Scientist: The target is a lipocalin-like domain-containing protein from Algoriphagus.
Target sequence: MRFLFLLILLIDPSALLGKWTLTFAEANFNLVNSAAFKSTPKDQQDEILEVNELYLNNAYYEFKKDTVYWTDVNAKEKEVVFKKGKWMIIGDTLRIFDYDKIYTYNYLIKLNGREDELQTRMIFPNGDIARSKETYKKE
Starting binder, our first template: MDLEELKRKIQKVKEATVEDLEELVEVLKKAKSLEDLEESVDKLKKKNPNISEVFVAILYFVALQVRPERDYQAIKEAIKLLEKLIKEKK

Backbone model:
Amino acid sequence: MRFLFLLILLIDPSALLGKWTLTFAEANFNLVNSAAFKSTPKDQQDEILEVNELYLNNAYYEFKKDTVYWTDVNAKEKEVVFKKGKWMIIGDTLRIFDYDKIYTYNYLIKLNGREDELQTRMIFPNGDIARSKETYKKE
Amino acid sequence: MDLEELKRKIQKVKEATVEDLEELVEVLKKAKSLEDLEESVDKLKKKNPNISEVFVAILYFVALQVRPERDYQAIKEAIKLLEKLIKEKK
Repeated sequence: MRFLFLLILLIDPSALLGKWTLTFAEANFNLVNSAAFKSTPKDQQDEILEVNELYLNNAYYEFKKDTVYWTDVNAKEKEVVFKKGKWMIIGDTLRIFDYDKIYTYNYLIKLNGREDELQTRMIFPNGDIARSKETYKKE
Repeated sequence: MDLEELKRKIQKVKEATVEDLEELVEVLKKAKSLEDLEESVDKLKKKNPNISEVFVAILYFVALQVRPERDYQAIKEAIKLLEKLIKEKK
């Protein structure tokens, strides 16, 4: 019985293969609707909105067998930055090694295969899980 | 905006004392995310209005990173910057 429950909780890495585009970024949505954002000067608000739009319109993860491709934003240059790394699944944790930064990111993930939906929540270096999630849809 | 631009913005806030900046460092050390910073704004403004402008500048710097993992790193970078500025003022 315990072994069956463990198998049900494991995520098959092959289910991640393909390209997943961002459909919702909860932290970015909460920011622009917050009192804190409204307390920043208008020119700063406009820059945050511009950079958020650049991210929201261009964010994806593309998982290949051993390699993952994704996007970031350079806020100073107002440019999309294309990223590459390695990835693996450990239970329900997606681990991404960023080749550029020699750094590892960990995300708690949830796959809804019927809706082709991927949800991620960052796991911070201290082990805490982010309150905000990002939602992606498979192309 | 990059870290050098943040430094210049902070240095323009002349009313921020060493003690003010040390308090801000302690607030930031408890933060992991942009949401944590957002929640601290009103409390900080009421408790220490002298540091409010510095905190808003840091919020802006962190918000421009857009990705949560970069927000975490940006908060750590802001702490290091403040600690350096505090040391220079002493």
The structures and the binding outcomes we discuss both come from a structure prediction model, not from measurement, so whether any design really binds is unknown.
The first candidate carries V66N/E69W. V66 is in a loop of the binder, and E69 is in helix 5 just after it. How does it do?

Colleague: It takes a large predicted loss, so the template stays. In the template, V66 sits among the target's V51, N52, Y55 and V73, while E69 hydrogen-bonds to the target's Y107 and lies against Y105 and M122. The model finds no reliable placement for the candidate, so its new contacts can't be read. Putting a polar side chain among hydrophobic ones may hurt, as may losing the acid at 69, but the pair can't be separated.

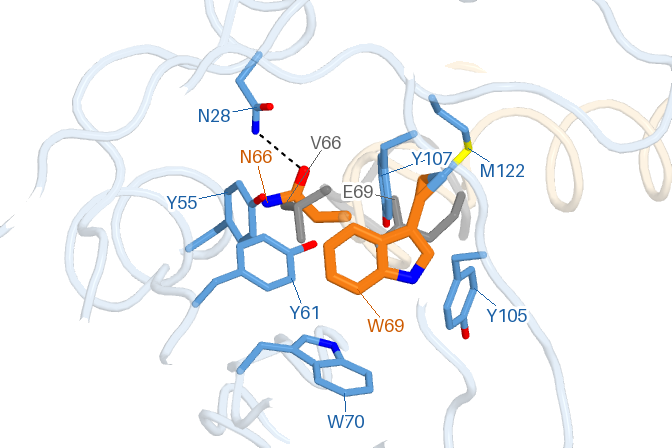
Close-up of V66N and E69W near the target's Y55, Y107 and M122, with the old side chains gray, the new ones orange and the target's residues blue. These views use one predicted model apiece and draw its polar contacts as dashes; a bond that most other predictions lack is treated as absent in the text.

Scientist: Now E35H/V66I. Position 35 is in helix 3 of the binder, and 66 is the same loop position.

Colleague: This pair is predicted to be very harmful, and the template is unchanged. E35 forms a salt bridge with the target's R131 and hydrogen bonds to N30 and S132; H35 only rests against R131. I66 keeps V51, N52 and Y55 but loses V73. The missing negative charge opposite R131 is a likely contributor, though the isoleucine could share the blame.

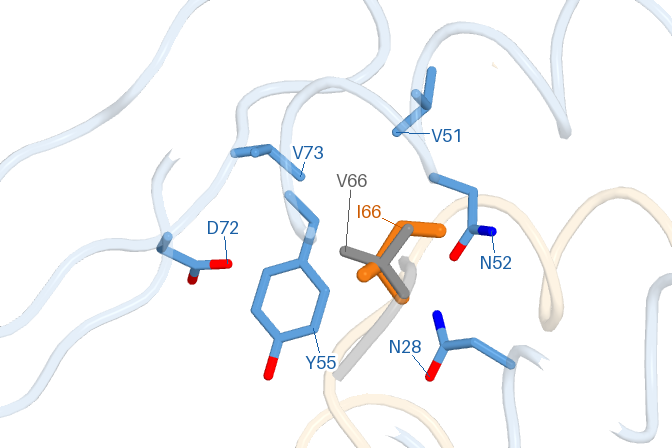
Close-up of V66I near the target's V51, N52, Y55 and V73.

Scientist: L59D/L64S changes two leucines in helix 4 of the binder.

Colleague: By the score it is far inferior to the template, which we keep. L59 lies against the target's A36, and L64 against E47, I48 and V51. Neither new residue gets a trustworthy position in the model. Both mutations swap a greasy side chain for a polar or charged one, which probably suits these partly hydrophobic surfaces badly. Which one costs more is unknown.

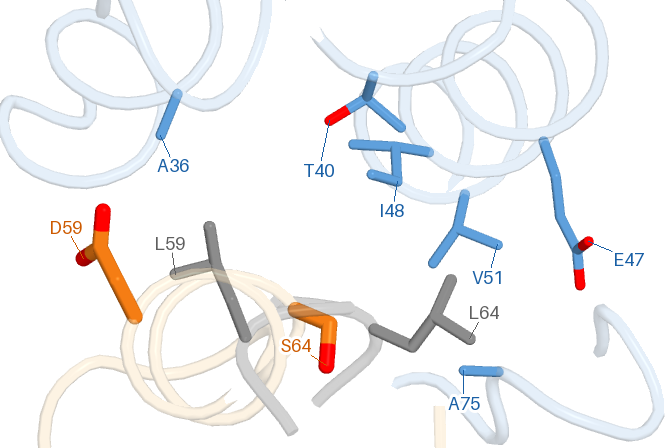
Close-up of L59D and L64S near the target's A36, E47, I48 and V51.

Scientist: R67T is a single mutation, in the loop beside V66.

Colleague: A large predicted loss; the template holds. R67 hydrogen-bonds to the target's Y55 and Y61 and to the backbone of T71, and it also lies along Y55 and D72. T67 keeps only the contact with Y55. Threonine is shorter and uncharged, so it probably can't replace that network.

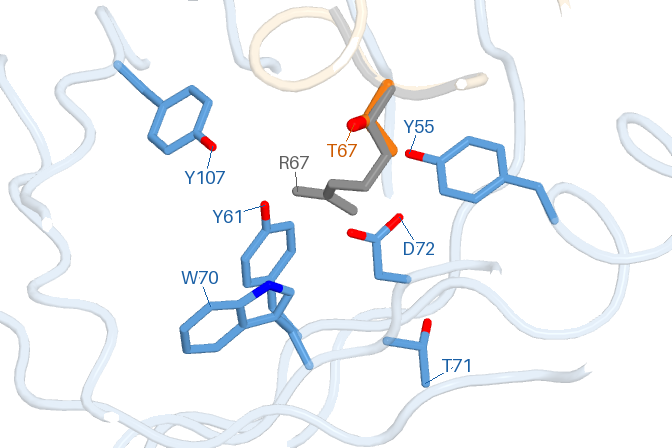
Close-up of R67T near the target's Y55, Y61, T71 and D72.

Scientist: What about E38Q/L64T, one mutation in helix 3 and one in helix 4?

Colleague: The model puts it well below the template, so neither mutation is kept. Q38 still touches the target's L31 but trades A36 for S34. T64 merely grazes I48 and V51, where L64 was firmly seated, and it no longer reaches E47. The binder's K45 gains a hydrogen bond to the target's S39, which evidently doesn't compensate. The smaller, more polar residue at 64 is a plausible cause, but E38Q isn't cleared.

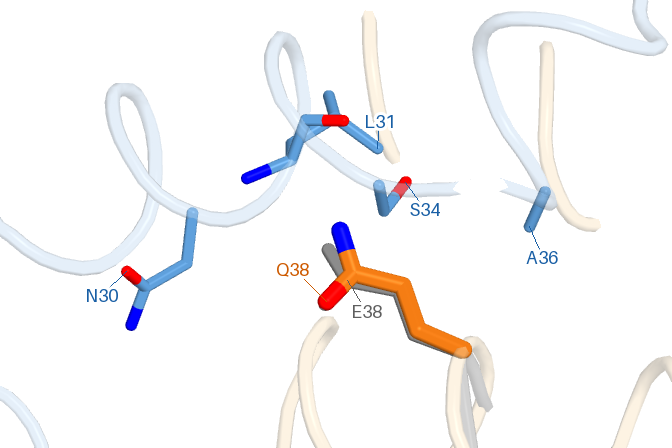
Close-up of E38Q near the target's L31, S34 and A36.

Scientist: K9A/A63I next. K9 is in helix 1, A63 in helix 4.

Colleague: Predicted to be strongly harmful, and the template remains. K9 has only a marginal contact with the target's Q44, while A63 sits against I48. The candidate has no dependable pose to compare. Isoleucine is much bulkier than alanine, so crowding at 63 is possible, but the contacts can't confirm it.

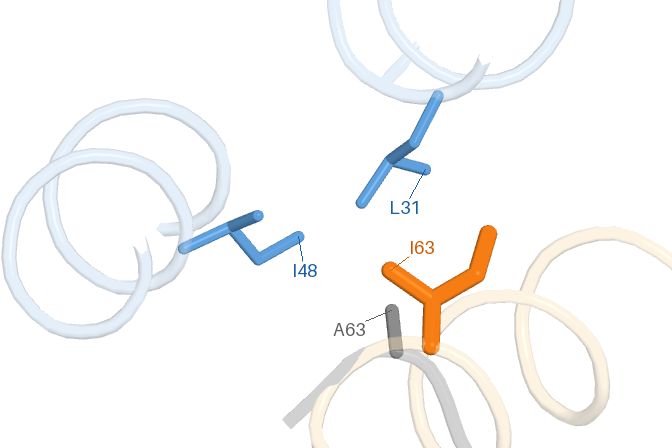
Close-up of A63I near the target's L31 and I48.

Scientist: And A63N/Q73D, with asparagine at 63 and a new acid in helix 5?

Colleague: Another large predicted loss, with the template retained. A63 starts against the target's I48, and Q73 makes only slight contact with Y103. Again the modelled placement is too uncertain to interpret. Asparagine is larger and more polar than alanine, which may not suit the space beside I48; the aspartate's share is unresolved.

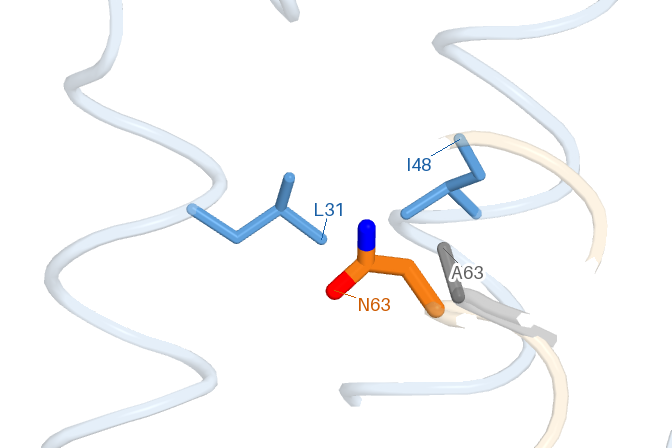
Close-up of A63N near the target's L31 and I48.

Scientist: V66A trims the loop valine and changes nothing else.

Colleague: It is inferior by the score, a plain loss rather than a large one, so V66 stays. A66 keeps the target's Y55 but gives up V51, N52 and V73. Its backbone gains a hydrogen bond to the target's N28. The smaller side chain probably fills this hydrophobic spot less well.

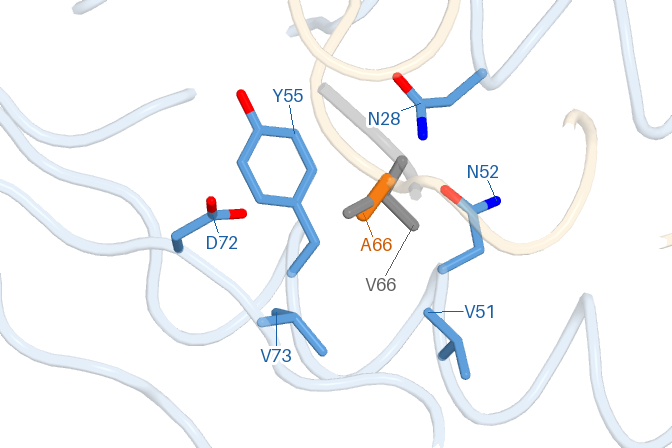
Close-up of V66A near the target's N28, V51, Y55 and V73.

Scientist: Y60Q replaces an aromatic residue in helix 4.

Colleague: A plain predicted loss, and the template keeps its tyrosine. Y60 lies against the target's Q44, E47 and I48 and hydrogen-bonds to E47. Q60 retains that hydrogen bond and the contacts with Q44 and I48, but not the packing on E47. Since the polar link survives, the loss of the aromatic ring's surface is the likelier cause.

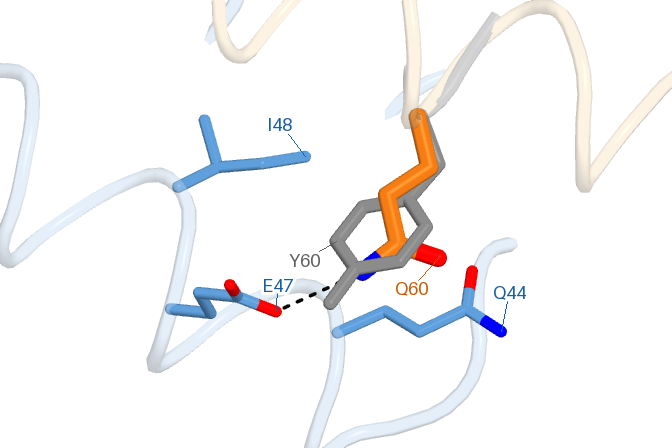
Close-up of Y60Q near the target's Q44, E47 and I48.

Scientist: V66P puts proline in the loop, alone.

Colleague: Far inferior by the score; the template is untouched. P66 leaves V51, N52, Y55 and V73 and lies against the target's D72 instead. Farther along, R67 loses its hydrogen bond to Y61, and E69 loses the one to Y107. Swapping hydrophobic neighbours for a charged one probably suits proline poorly, and new contacts elsewhere don't make up for it.

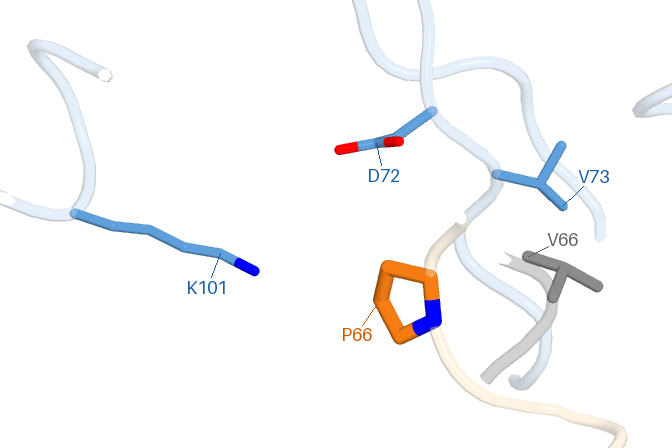
Close-up of V66P near the target's D72, V73 and K101, with the old binder laid onto the new pose.

Scientist: Does proline fare differently in E38D/V66P?

Colleague: No, this is also a large predicted loss, and the template stands. The whole binder shifts in the model. D38 leaves the target's L31 for S34 and hydrogen-bonds to the backbone of A36, while P66 has only faint contact with D72 and K101. R67 picks up a salt bridge with the target's E134, but E69 again loses Y107. V66P is already predicted to be harmful alone, so E38D can't be judged here.

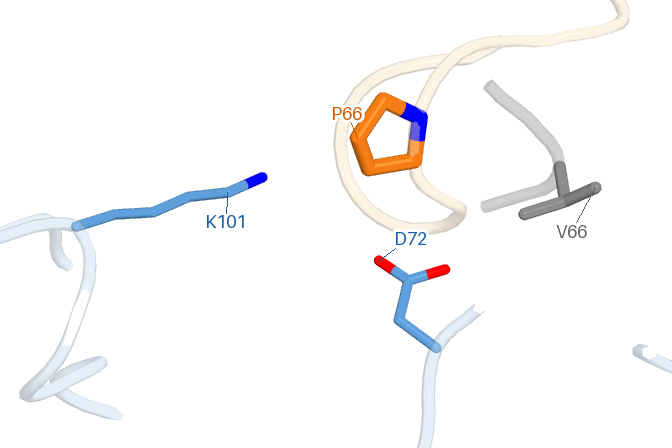
Close-up of V66P near the target's D72 and K101, with the old binder laid onto the new pose.

Scientist: K32R/Q65M keeps the positive charge at 32, in the loop before helix 3, and puts methionine at 65 in helix 4.

Colleague: It is predicted to be much worse, so both mutations are dropped. K32 forms a salt bridge with the target's D128 and touches F124. R32 still touches both, but the salt bridge is gone. Q65 only brushes D72, and M65 has no lasting contact. The lost charge pairing may matter, but changes along helix 3, including V41 leaving A36, leave the cause open.

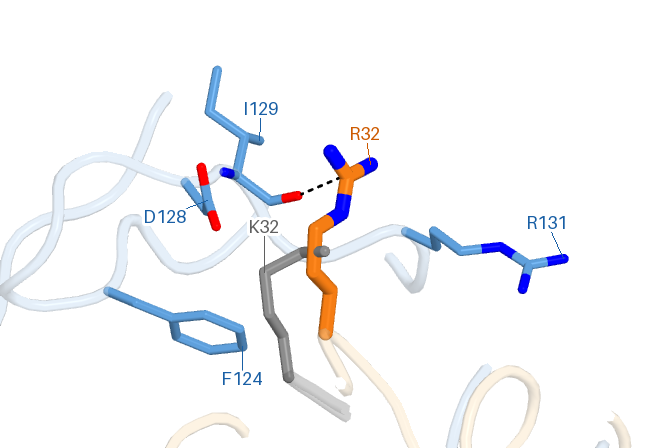
Close-up of K32R near the target's F124, D128 and R131, with the old binder laid onto the new pose.

Scientist: L59F goes back to a helix 4 position, this time with an aromatic residue.

Colleague: This one is a predicted gain, and L59F becomes part of the template. L59 touches only the target's A36; F59 reaches L31, A36 and F37. The binder's V56 gives up its contact with T40. The larger aromatic side chain probably covers more of this hydrophobic patch.

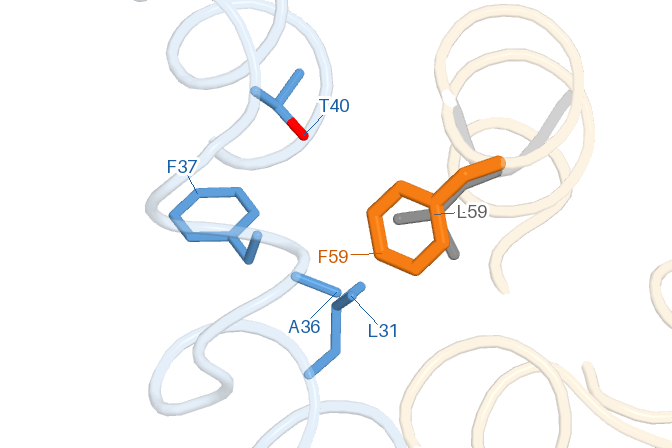
Close-up of L59F near the target's L31, A36 and F37.

Scientist: On that new template, V66N is tried by itself.

Colleague: The predicted loss is large, and V66 is kept. N66 still touches the target's V51 and Y55 and even gains a hydrogen bond to N28, while R67 loses its packing on D72. A polar side chain beside V51 and Y55 is a likely problem, and the added hydrogen bond doesn't pay for it.

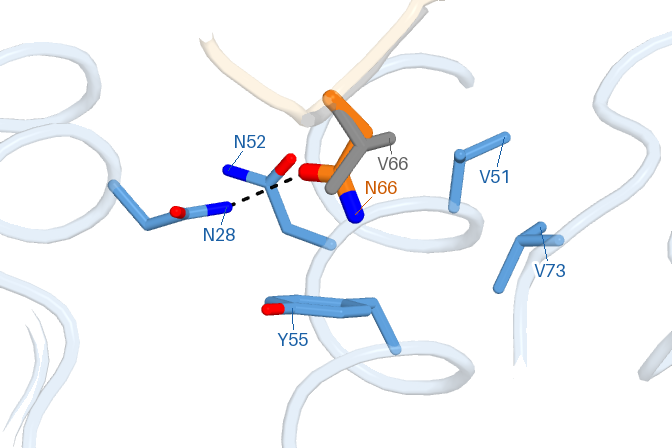
Close-up of V66N near the target's N28, V51 and Y55.

Scientist: A63Q, also alone?

Colleague: Far inferior by the score, so alanine stays. Q63 touches the target's I48, as A63 does, and adds L31. But F59 loses its contacts with L31 and F37. The longer side chain probably competes with F59 for the same surface.

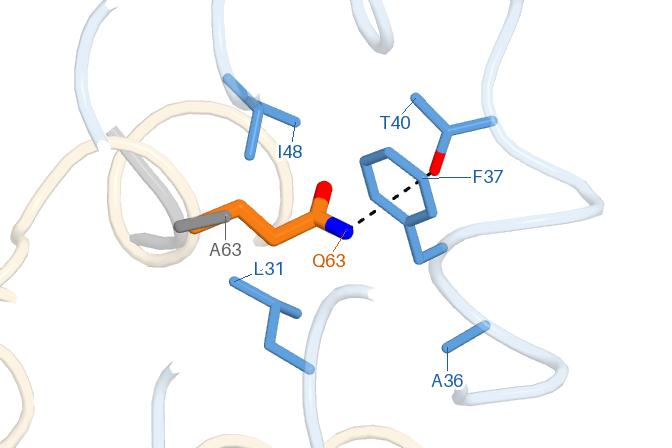
Close-up of A63Q near the target's L31, A36, F37 and I48.

Scientist: R67L swaps the loop arginine for a hydrophobic residue.

Colleague: It is predicted to be very harmful; the template keeps R67. The arginine's hydrogen bonds to the target's Y61 and the backbone of T71 disappear, as does its packing on Y55 and D72. L67 moves against A27 and N28 instead. Leucine can't form side-chain hydrogen bonds, which probably explains much of the loss.

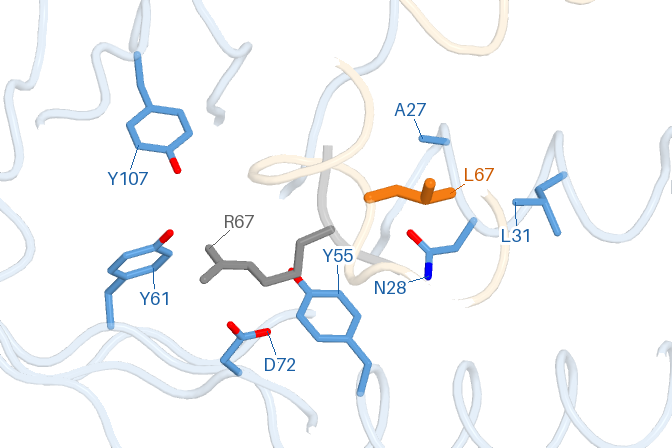
Close-up of R67L near the target's A27, N28, Y55, Y61 and D72.

Scientist: A16V/K32N pairs two loop positions, 16 and 32.

Colleague: A predicted gain, so both mutations enter the template beside L59F. Neither A16 nor V16 has a steady contact with the target. N32 gives up the salt bridge with D128 but hydrogen-bonds to both N126 and D128 and still touches F124. Nearby, S33 now meets F124, and the backbone of E35 hydrogen-bonds to R131. A small polar side chain seems to suit this spot, but V16 might also help, perhaps within the binder itself.

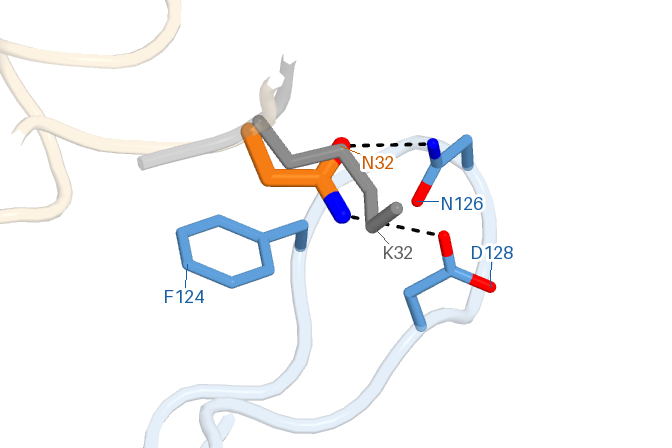
Close-up of K32N near the target's F124, N126 and D128.

Scientist: And Q73E, in helix 5?

Colleague: It is predicted to be harmless: the score is about level, and the template isn't replaced. Q73 only skims the target's Y103 and P125, and E73 only Y103. E35 gains a hydrogen bond to the backbone of S132, with no clear benefit. A position with so little contact probably has little influence.

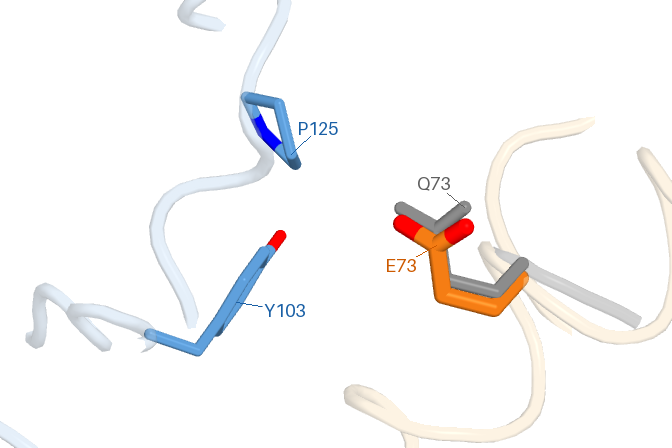
Close-up of Q73E near the target's Y103 and P125.

Scientist: Which design ends up best?

Colleague: The template with L59F/A16V/K32N, predicted to be far superior to the starting design.
Best design: MDLEELKRKIQKVKEVTVEDLEELVEVLKKANSLEDLEESVDKLKKKNPNISEVFVAIFYFVALQVRPERDYQAIKEAIKLLEKLIKEKK

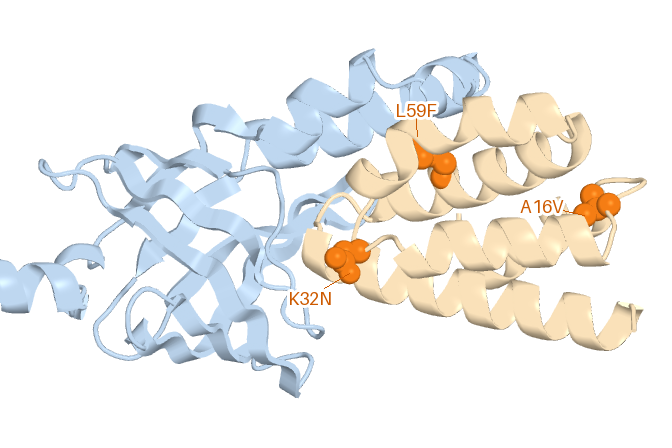
The whole final complex, with the target pale blue, the binder pale orange and the side chains that differ from the start shown as orange spheres.

Scientist: So what does this target want from a binder?

Colleague: The predictions favor a hydrophobic helix 4 face. Position 59 wants a large aromatic residue against the target's L31, A36 and F37. Y60 should stay aromatic beside Q44, E47 and I48. Position 63 should stay small: glutamine alone costs a lot, while isoleucine and asparagine fail only in pairs. L64 looks best left hydrophobic near E47 and I48, though serine and threonine were never tested alone.

In the loop, keep valine at 66, among V51, N52, Y55 and V73. Alanine, asparagine and proline each lose on their own; isoleucine is unresolved because it came with E35H. Keep arginine at 67 for its hydrogen bonds to Y61 and the backbone of T71, since both a short polar and a hydrophobic replacement lose heavily.

Around the edge, polar and charged partners matter. E35 and D36 face the target's R131, so acids make sense there, though only E35 was changed, and never alone. Asparagine at 32 suits N126 and D128, with the caveat that it arrived with A16V. E69 hydrogen-bonds to Y107 and is worth keeping, but its replacement was tested only alongside V66N. Position 73 tolerates glutamate.

Above all, avoid polar side chains at 66, bulk at 63 and the loss of R67. A new hydrogen bond is no guarantee of a better predicted binder: V66N gains one and still falls far behind.